# Designing a nanobody against an EthD domain-containing protein

The target is an EthD domain-containing protein from Pseudomonadota: MPAAIFVVRATVPDPAQRDAFDRWYRDVHLPDAIKSFGARKAWRVWSLTDPAVHQAMYQFDDTAAMERAVDGEEMKRLIADFNRDWPEVTRTRESFALAQIVGE

The starting binder is a nanobody: QWQLVESGGGLVQAGGSLRLSCTASGFTVSDYMNAWYRQTAGNEREWVAFIIRGDIAFYAKSVKGRFTISRDNAKNTVYLQMNSLKPEDTAVYYCATTKAGEGGSGAEKYWGQGTPVTVSS

In silico complex, binder last:
């Protein structure tokens, strides 16, 4: 079965909060989320064209594993935690089937 | 009913210290993000510090190292300890908390009435 990638795109509108958001994502949120989802790998990026935009990616062994995580109770908790800590940060989410990797 | 009441503002000379308090009712401060903002005349409110679950604190660059946000959960109170005050710290200081939305509802921000701080040369 193909690997799957779950993507969360966040927009941090207040420039004064972006450094704090970066540290929180690094130290608290990404470690919590990868463990809570049971994801194989997680990484995150800041947009080079819109400094407000941050994106986190979570790789799963297959789409069934991803769907269980994204539709599960831990996802609801993570969303609630995020909303409490960063109520002014908006997010969109998208799920992908991994089609190809070329390179190392 | 969620309410926030600030106190502790006043007049202080540059280099001095003040401690602001924000007492909450209707909710437990440790369950939510709590923030201090400040506002000078003719400007938008700017954040100063905020504290999230687990007492993890963040600060604006202009106050880092001088101000400390903390909570006393027994008193349901958020504090801002302001040290090494400068005239540019003169502002009305506001305590804020945001209630997360339920079932996809939007977030709702609650403000105190503000406490004025004046730092003289």
């Amino acid at each position: 079965m193909p690997a799957a990638i779950f993507v969360v795109r966040a927009t941090v509108p207040d420039p004064a909060q972006r450094d704090a958001f970066d540290r929180w994502y690094r130290d608290v949120h990404l470690p919590d989320a990868i463990k809570s989802f049971g994801a194989r790998k997680a990484w995150r990026v800041w947009s080079l064209t819109d400094p407000a935009v941050h994106q986190a990616m979570y790789q799963f062994d297959d789409t069934a594993a991803m769907e269980r995580a994204v539709d599960g109770e831990e996802m609801k908790r993570l969303i609630a935690d995020f909303n409490r800590d960063w109520p002014e940060v908006t997010r969109t989410r998208e799920s992908f089937a991994l089609a190809q990797i070329v390179g190392e | 009913q969620w309410q926030l009441v600030e106190s502790g503002g006043g007049l202080v000379q540059a280099g001095g210290s003040l401690r602001l308090s924000c007492t909450a009712s209707g909710f437990t401060v440790s369950d939510y993000m709590n923030a201090w903002y400040r506002q000078t005349a003719g400007n938008e409110r700017e954040w100063v510090a905020f504290i999230i679950r687990g007492d993890i604190a963040f600060y604006a660059k202009s106050v880092k190292g001088r101000f400390t946000i903390s909570r006393d959960n027994a008193k349901n109170t958020v504090y801002l300890q302001m040290n090494s005050l400068k005239p540019e710290d003169t502002a009305v200081y506001y305590c804020a908390t945001t209630k997360a939305g339920e079932g996809g509802s939007g977030a709702e921000k609650y403000w105190g009435q503000g406490t004025p701080v004046t730092v003289s040369s």

The site comprises two stretches of the target. One runs from D14 to V28 and is mostly helical. The other includes helical D81, N83, R84 and D85, followed by W86, P87 and E88 in a loop. Numbering is sequential along each chain, with no antibody scheme applied.

Each trial makes replacements in the incumbent, the best design so far. All structures and binding changes are computational predictions, not measurements.

## Trial 1

Replacing R with Y at position 53, in CDR2, is predicted to improve binding. The arginine forms salt bridges with target D81 and D85, whereas the tyrosine lies against target R84 and hydrogen-bonds through its backbone to D85. A neutral ring may be easier to accommodate beside the positive R84, even at the cost of the salt bridges. Y53 is carried forward.

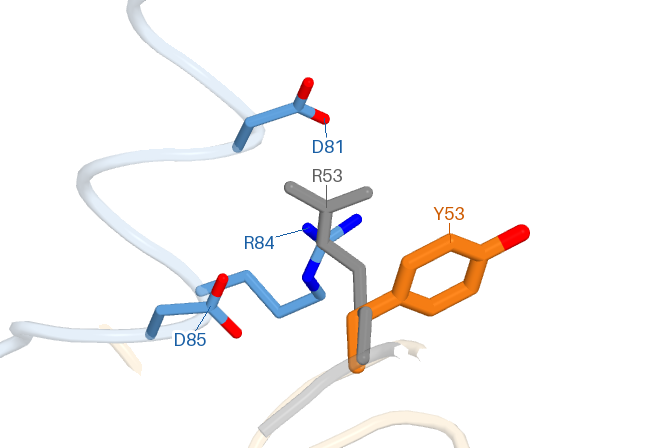
R to Y at position 53, with the old side chain in gray, the new one in orange, and target D81, R84 and D85 in blue. These views use one predicted model apiece and draw its polar contacts as dashes; the text counts only contacts that most of the models share.

## Trial 2

With M to Y at position 33 in CDR1 and F to N at position 58 in CDR2, the modelled interface deteriorates sharply. In the incumbent, M33 rests on target D85 and P87, and F58 on target A20. The variant cannot be placed reliably, so crowding at 33 and lost nonpolar contact at 58 are only possibilities. Neither replacement is kept.

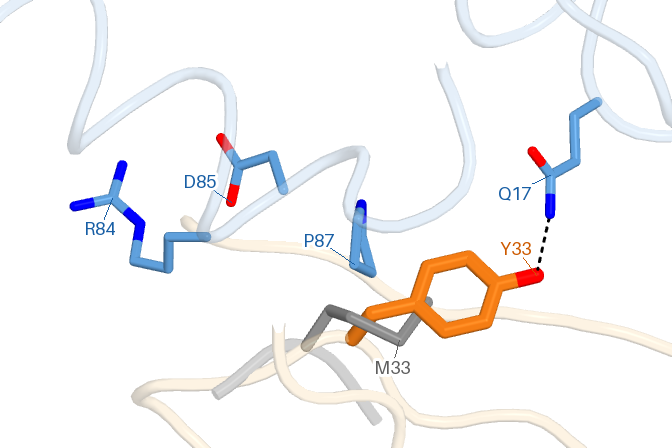
M to Y at position 33, with target Q17, D85 and P87.

## Trial 3

I to Q at position 52, in CDR2, is computed to be highly unfavorable. The isoleucine sits against target W24 and D85. No dependable arrangement emerges for the glutamine, but a longer, polar side chain plausibly suits this spot less than a compact hydrophobic one. I52 stays.

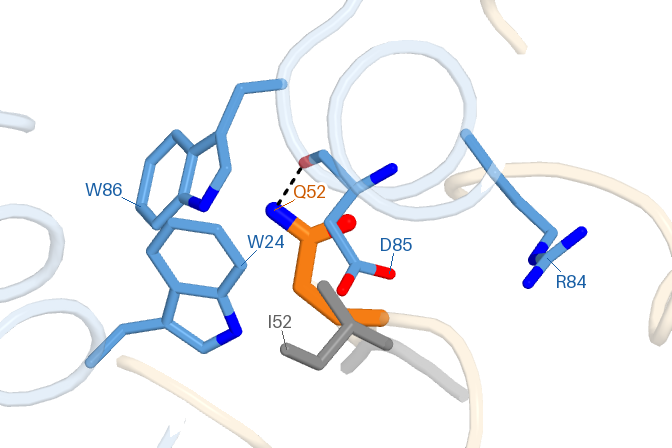
I to Q at position 52, with target W24, D85 and W86.

## Trial 4

Combining M to E at position 33, Y to A at position 53 and G to Q at position 103 is predicted to impair binding severely. Beforehand, M33 touches target D85 and P87, Y53 meets target R84, and G103 in CDR3 only grazes the surface. The new contacts are uncertain. Glutamate may be repelled by this acidic patch, and alanine lacks the tyrosine's ring, but their effects cannot be separated. The incumbent stands.

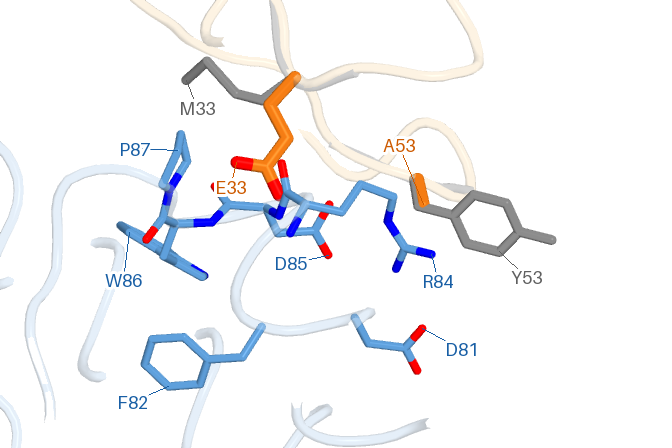
M to E at position 33 and Y to A at position 53, laid onto the earlier design's pose, with target R84, D85 and P87.

## Trial 5

With M to K at position 33 and T to I at position 98, the modelled interface improves greatly. Where methionine offered only packing, K33 hydrogen-bonds to the backbone of target D85 and forms a salt bridge with target E88. Lysine's reach and positive tip seem well matched to these oxygen atoms. In CDR3, I98 keeps the threonine's contact with target P87.

Elsewhere, binder A107 settles against target P87 and E88. The binder also gives up the contact of F50 with target A20, the hydrogen bond from Y53 to target D85, and the salt bridge from K109 to target E88. Both replacements are carried forward, with their separate contributions unresolved.

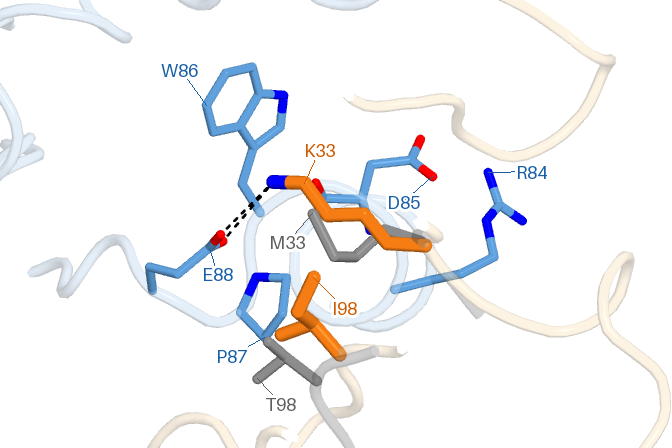
M to K at position 33 and T to I at position 98, with target D85, P87 and E88.

## Trial 6

A variant with F to Y at position 50, I to V at position 56 and Y to E at position 59, all in CDR2, is expected to be a much weaker binder. F50 lies against target Q17 and W86, I56 just brushes target V28, and Y59 has no persistent partner. That makes position 50 a natural suspect, though there is no trustworthy model of the variant to confirm it. All three are discarded.

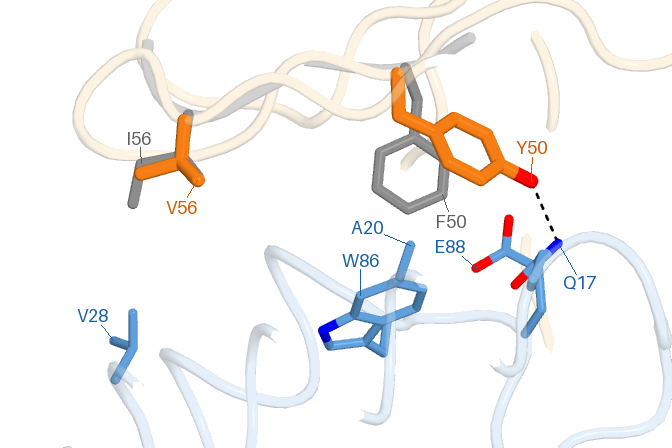
F to Y at position 50 and I to V at position 56, with target Q17, V28 and W86.

## Trial 7

Reverting Y to R at position 53 is computed to be unfavorable. The arginine regains salt bridges with target D81 and D85, but puts its charge near target R84, where the tyrosine had rested. That repulsion may outweigh the gains, which include a hydrogen bond from binder Y37 to target Q17. Y53 remains.

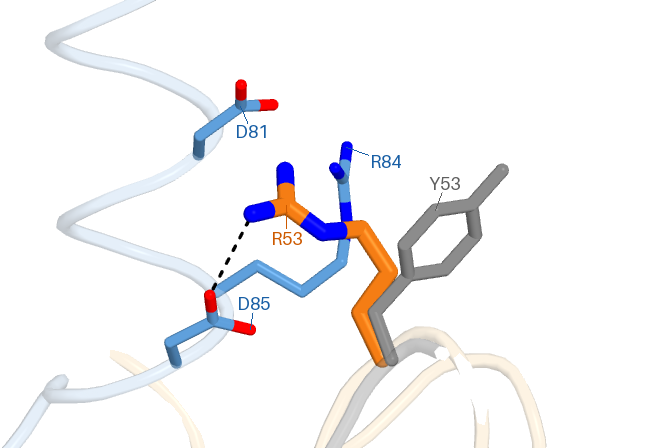
Y to R at position 53, with target D81, R84 and D85.

## Trial 8

Pairing D to G at position 31, in CDR1, with Y to R at position 53 is predicted to impair binding. Either residue at 31 only skims target R84. R53 again bridges to target D81 and D85 while sitting near the like charge of R84, so removing the aspartate does not appear to relieve that conflict. The incumbent is unchanged.

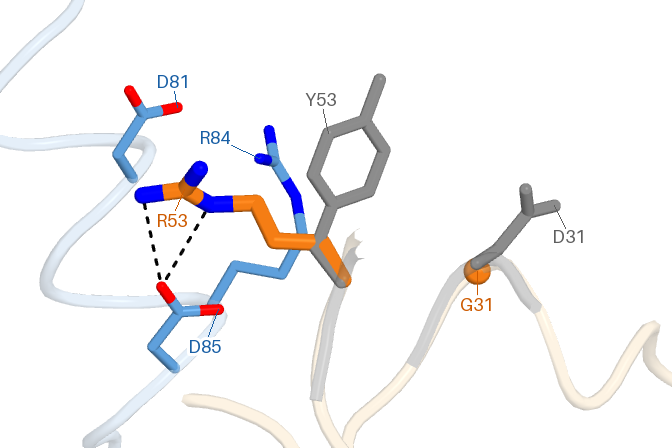
Y to R at position 53 and D to G at position 31, with target D81, R84 and D85.

## Trial 9

K to V at position 33 makes the modelled interface deteriorate markedly. Valine touches target D85 and P87 but cannot reproduce the lysine's hydrogen bond to the D85 backbone or its salt bridge with target E88. Binder K109 pairs with E88 instead, apparently a poor substitute. K33 is retained.

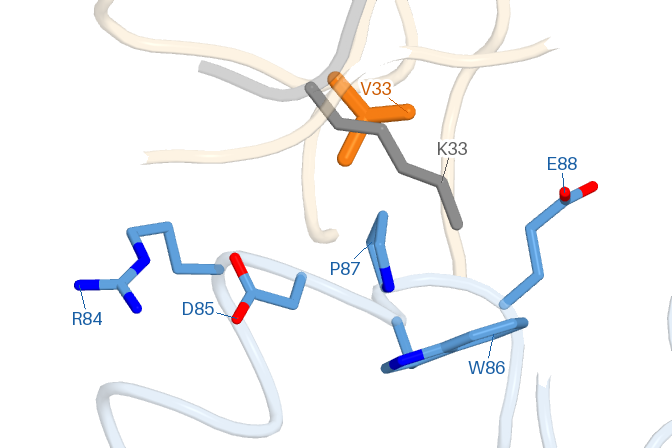
K to V at position 33, with target D85, P87 and E88.

## Trial 10

Together, D to E at position 31, K to Y at position 33 and Y to W at position 59 are computed to be strongly unfavorable. Y33 hydrogen-bonds to target Q17 and leans on target P87, but the lysine's links to D85 and E88 disappear. Positions 31 and 59 remain peripheral, which suggests that losing the lysine is the main cost. None is kept.

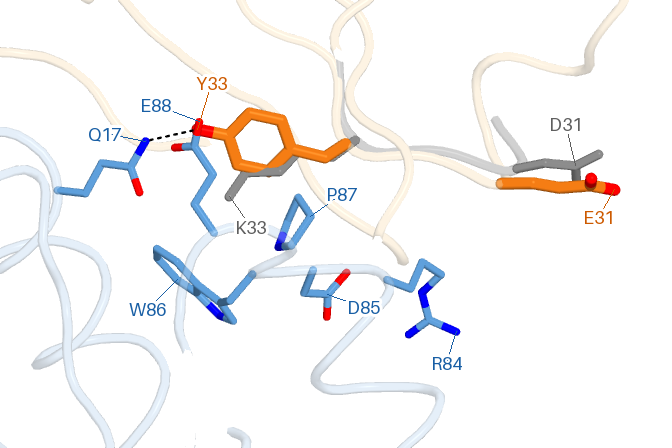
K to Y at position 33 and D to E at position 31, with target Q17, R84, P87 and E88.

## Trial 11

G to R at position 54 with K to R at position 109 is expected to give a stronger binder. Position 54, in CDR2, has no lasting target contact before or after. In CDR3, R109 just reaches target E88, which K109 did not, and binder Y37 gains a hydrogen bond to target Q17. These small differences do not clearly explain the result. Both arginines join the incumbent.

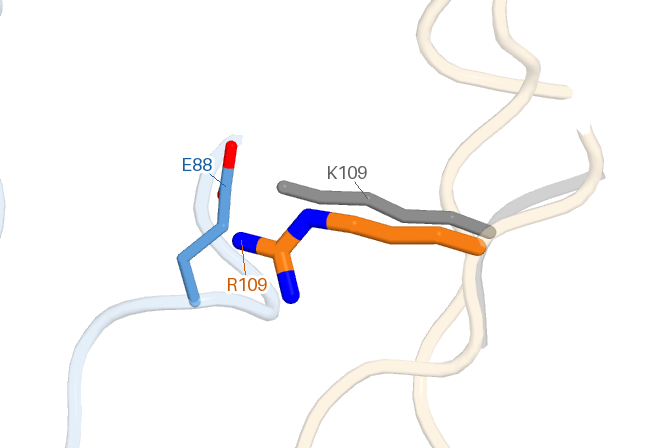
K to R at position 109, with target E88.

## Trial 12

F to Y at position 50 plus A to V at position 100 is predicted to impair binding greatly. F50 contacts target Q17 and W86, while A100 in CDR3 contacts target N83. The variant's placement is unresolved, but an added hydroxyl or a branched side chain could disturb a close fit. The incumbent holds.

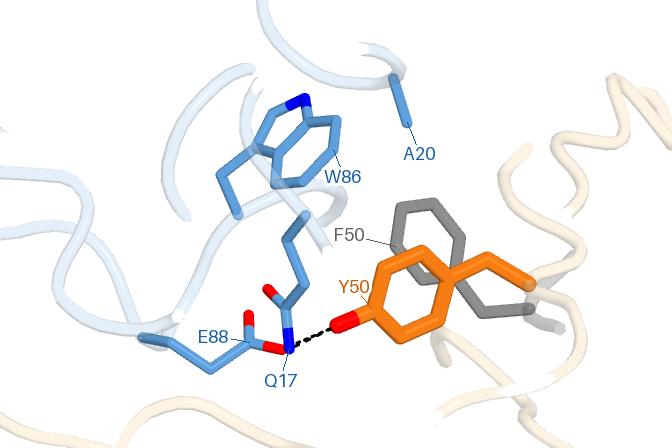
F to Y at position 50, with target Q17, A20 and W86.

## Trial 13

After I to V at position 98 and R to K at position 109, the modelled interface deteriorates. Valine still meets target P87 and E88, though with less nonpolar surface than isoleucine, and K109 loses the arginine's faint contact with E88. Either change could be responsible, and both are dropped.

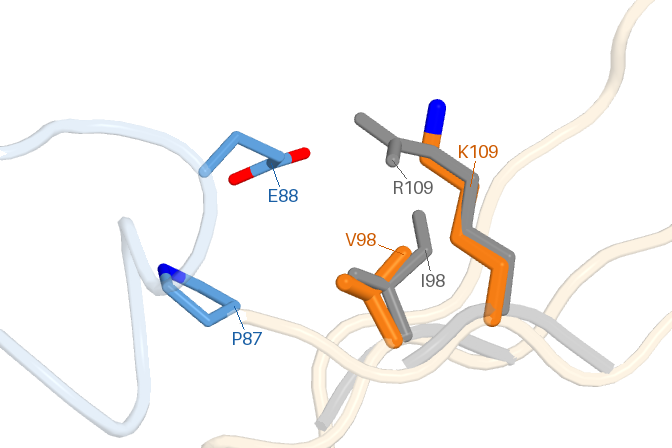
I to V at position 98 and R to K at position 109, with target P87 and E88.

## Trial 14

K to M at position 33, Y to R at position 53 and A to G at position 100 are expected to yield a far weaker binder. M33 touches target P87 but lacks the lysine's polar bonds, and G100 has only a glancing contact with target N83. New salt bridges, from R53 to target D81 and D85 and from binder R109 to target E88, do not seem to compensate. The variant is set aside.

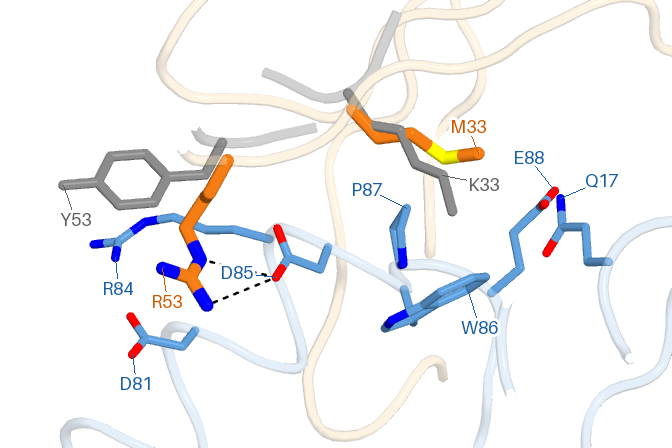
K to M at position 33 and Y to R at position 53, with target D81, D85, P87 and E88.

## Trial 15

The pairing of K to I at position 33 and Y to W at position 53 is computed to be very unfavorable. Isoleucine removes the charge that paired with target E88, and tryptophan enlarges the ring that lay on target R84. Without a reliable bound structure, the cause stays uncertain. Neither is adopted.

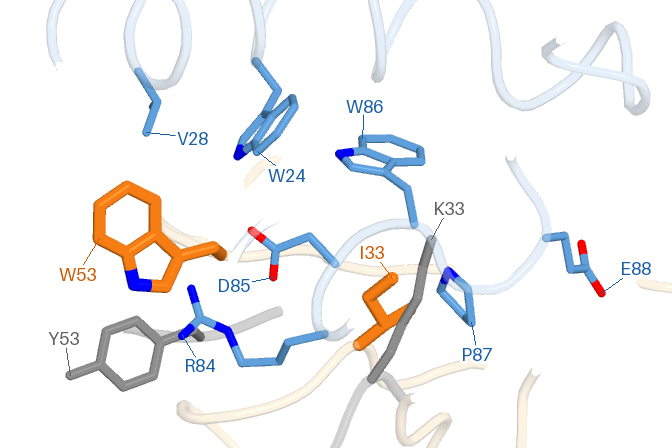
K to I at position 33 and Y to W at position 53, with target R84, D85 and E88.

## Trial 16

With K to M at position 33, Y to R at position 53 and G to D at position 103, the modelled interface deteriorates steeply. D103 forms salt bridges with target R91 and R93 where glycine had no stable contact, and R53 pairs with target D81 and D85. M33 meets target P87 and the R84 backbone, but the lysine's bonds to D85 and E88 are gone. Salt bridges elsewhere appear unable to replace them, and the incumbent stays.

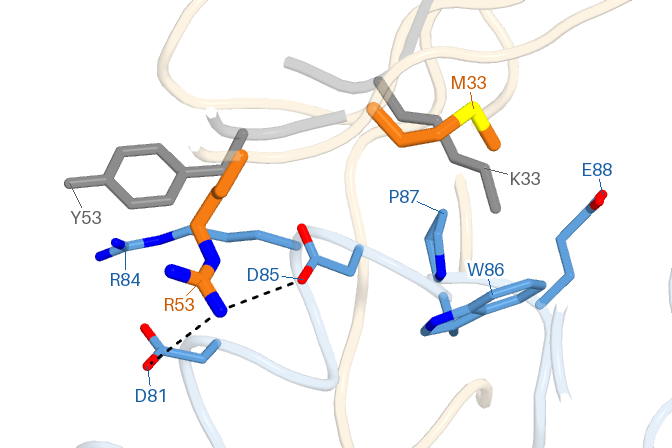
K to M at position 33 and Y to R at position 53, with target D81, R84, D85 and E88.

## Trial 17

On its own, K to M at position 33 is predicted to impair binding severely. Methionine is similarly long and flexible, but has no charged tip to offer target E88 or the D85 backbone. Although its contacts cannot be assigned, this reversal isolates position 33 and suggests that lysine supplies much of the gain in trial 5. K33 is kept.

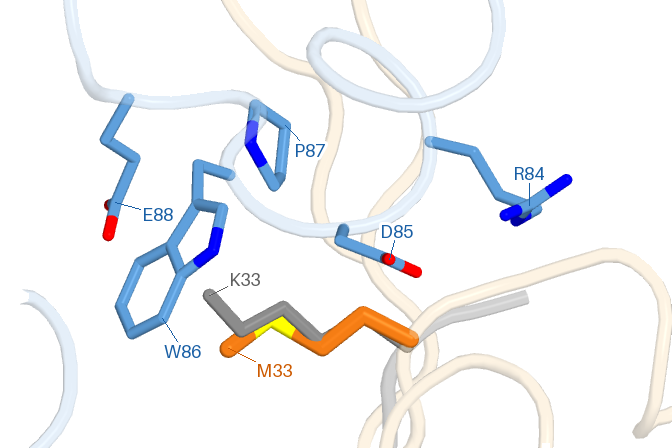
K to M at position 33, with target D85, P87 and E88.

## Trial 18

F to V at position 50, I to V at position 52 and Y to R at position 53 are jointly computed to be highly unfavorable. V50 no longer reaches target Q17 and W86, whereas V52 still touches target D85 and R53 makes its usual salt bridges. Binder I98 also loses contact with target E88. The missing ring at 50 is a plausible contributor, and all three replacements are rejected.

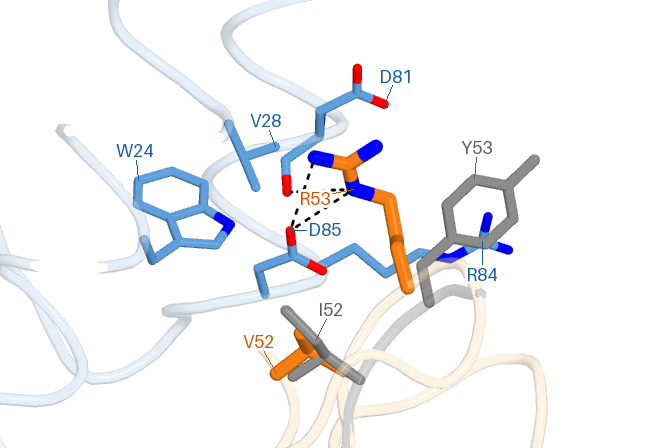
Y to R at position 53 and I to V at position 52, with target W24, D81, R84 and D85.

## Trial 19

Combining S to T at position 30, D to K at position 31 and Y to R at position 53 is predicted to improve binding. In CDR1, T30 and K31 both make backbone hydrogen bonds to target R84, where their predecessors made little or no contact. R53 forms salt bridges with target D81 and D85 and a backbone hydrogen bond to D85, while binder K33 adds contact with target P87.

Compared with trials 7 and 8, CDR1 may now hold target R84 in a position that better accommodates R53, though no variant separates the contributions of T30 and K31. All three are carried forward.

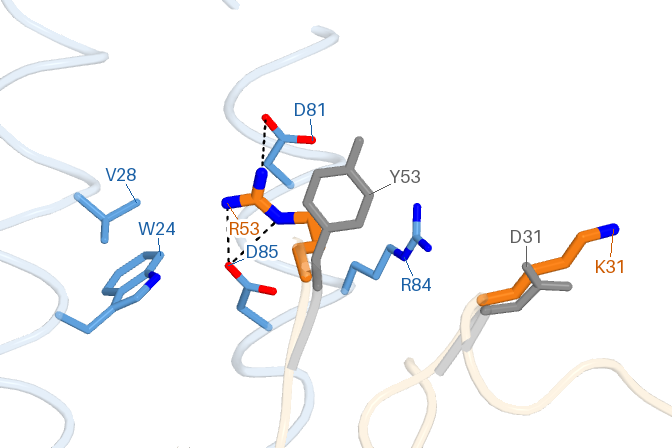
Y to R at position 53 and D to K at position 31, with target D81, R84 and D85.

## The final design

The best design overall comes from trial 19: QWQLVESGGGLVQAGGSLRLSCTASGFTVTKYKNAWYRQTAGNEREWVAFIIRRDIAFYAKSVKGRFTISRDNAKNTVYLQMNSLKPEDTAVYYCATIKAGEGGSGAERYWGQGTPVTVSS

It differs from the start by T30, K31, K33, R54, I98 and R109, with position 53 back at its original arginine. It is expected to be a much stronger binder than the starting nanobody, and its interface is modelled with confidence.

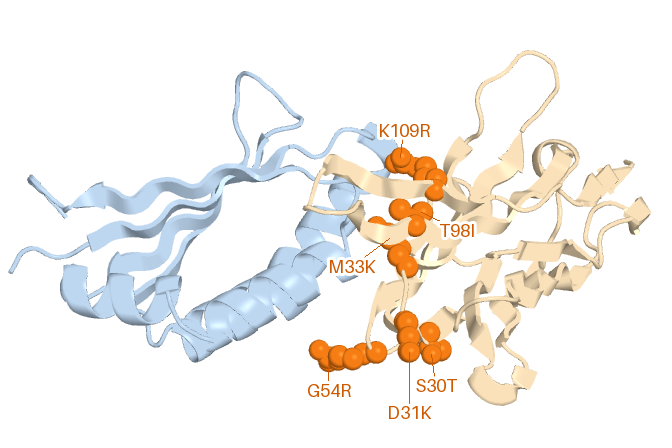
The final complex, with the target in pale blue, the binder in pale orange, and side chains that differ from the start as orange spheres.

## What this target wants from a binder

Above all, the predictions favor lysine at binder position 33, reaching target E88 and the D85 backbone. They also favor nonpolar support around it: F50 on target Q17 and W86, I52 on target D85, F58 on target A20, R23 and W24, I98 on target P87 and E88, and a small A100 on target N83. Of these supporting residues, only I52 is tested alone.

At position 53 the preference depends on context. Tyrosine is favored with the original S30 and D31, while arginine does well alongside T30 and K31, whose backbones engage target R84. Arginines at 54 and 109 are favored as a pair, for unclear reasons.

The predictions argue against giving up K33, putting a polar glutamine at 52 and, less certainly, altering the ring at 50. They also caution against adding salt bridges for their own sake, particularly when the new charge lands beside a like charge on the target.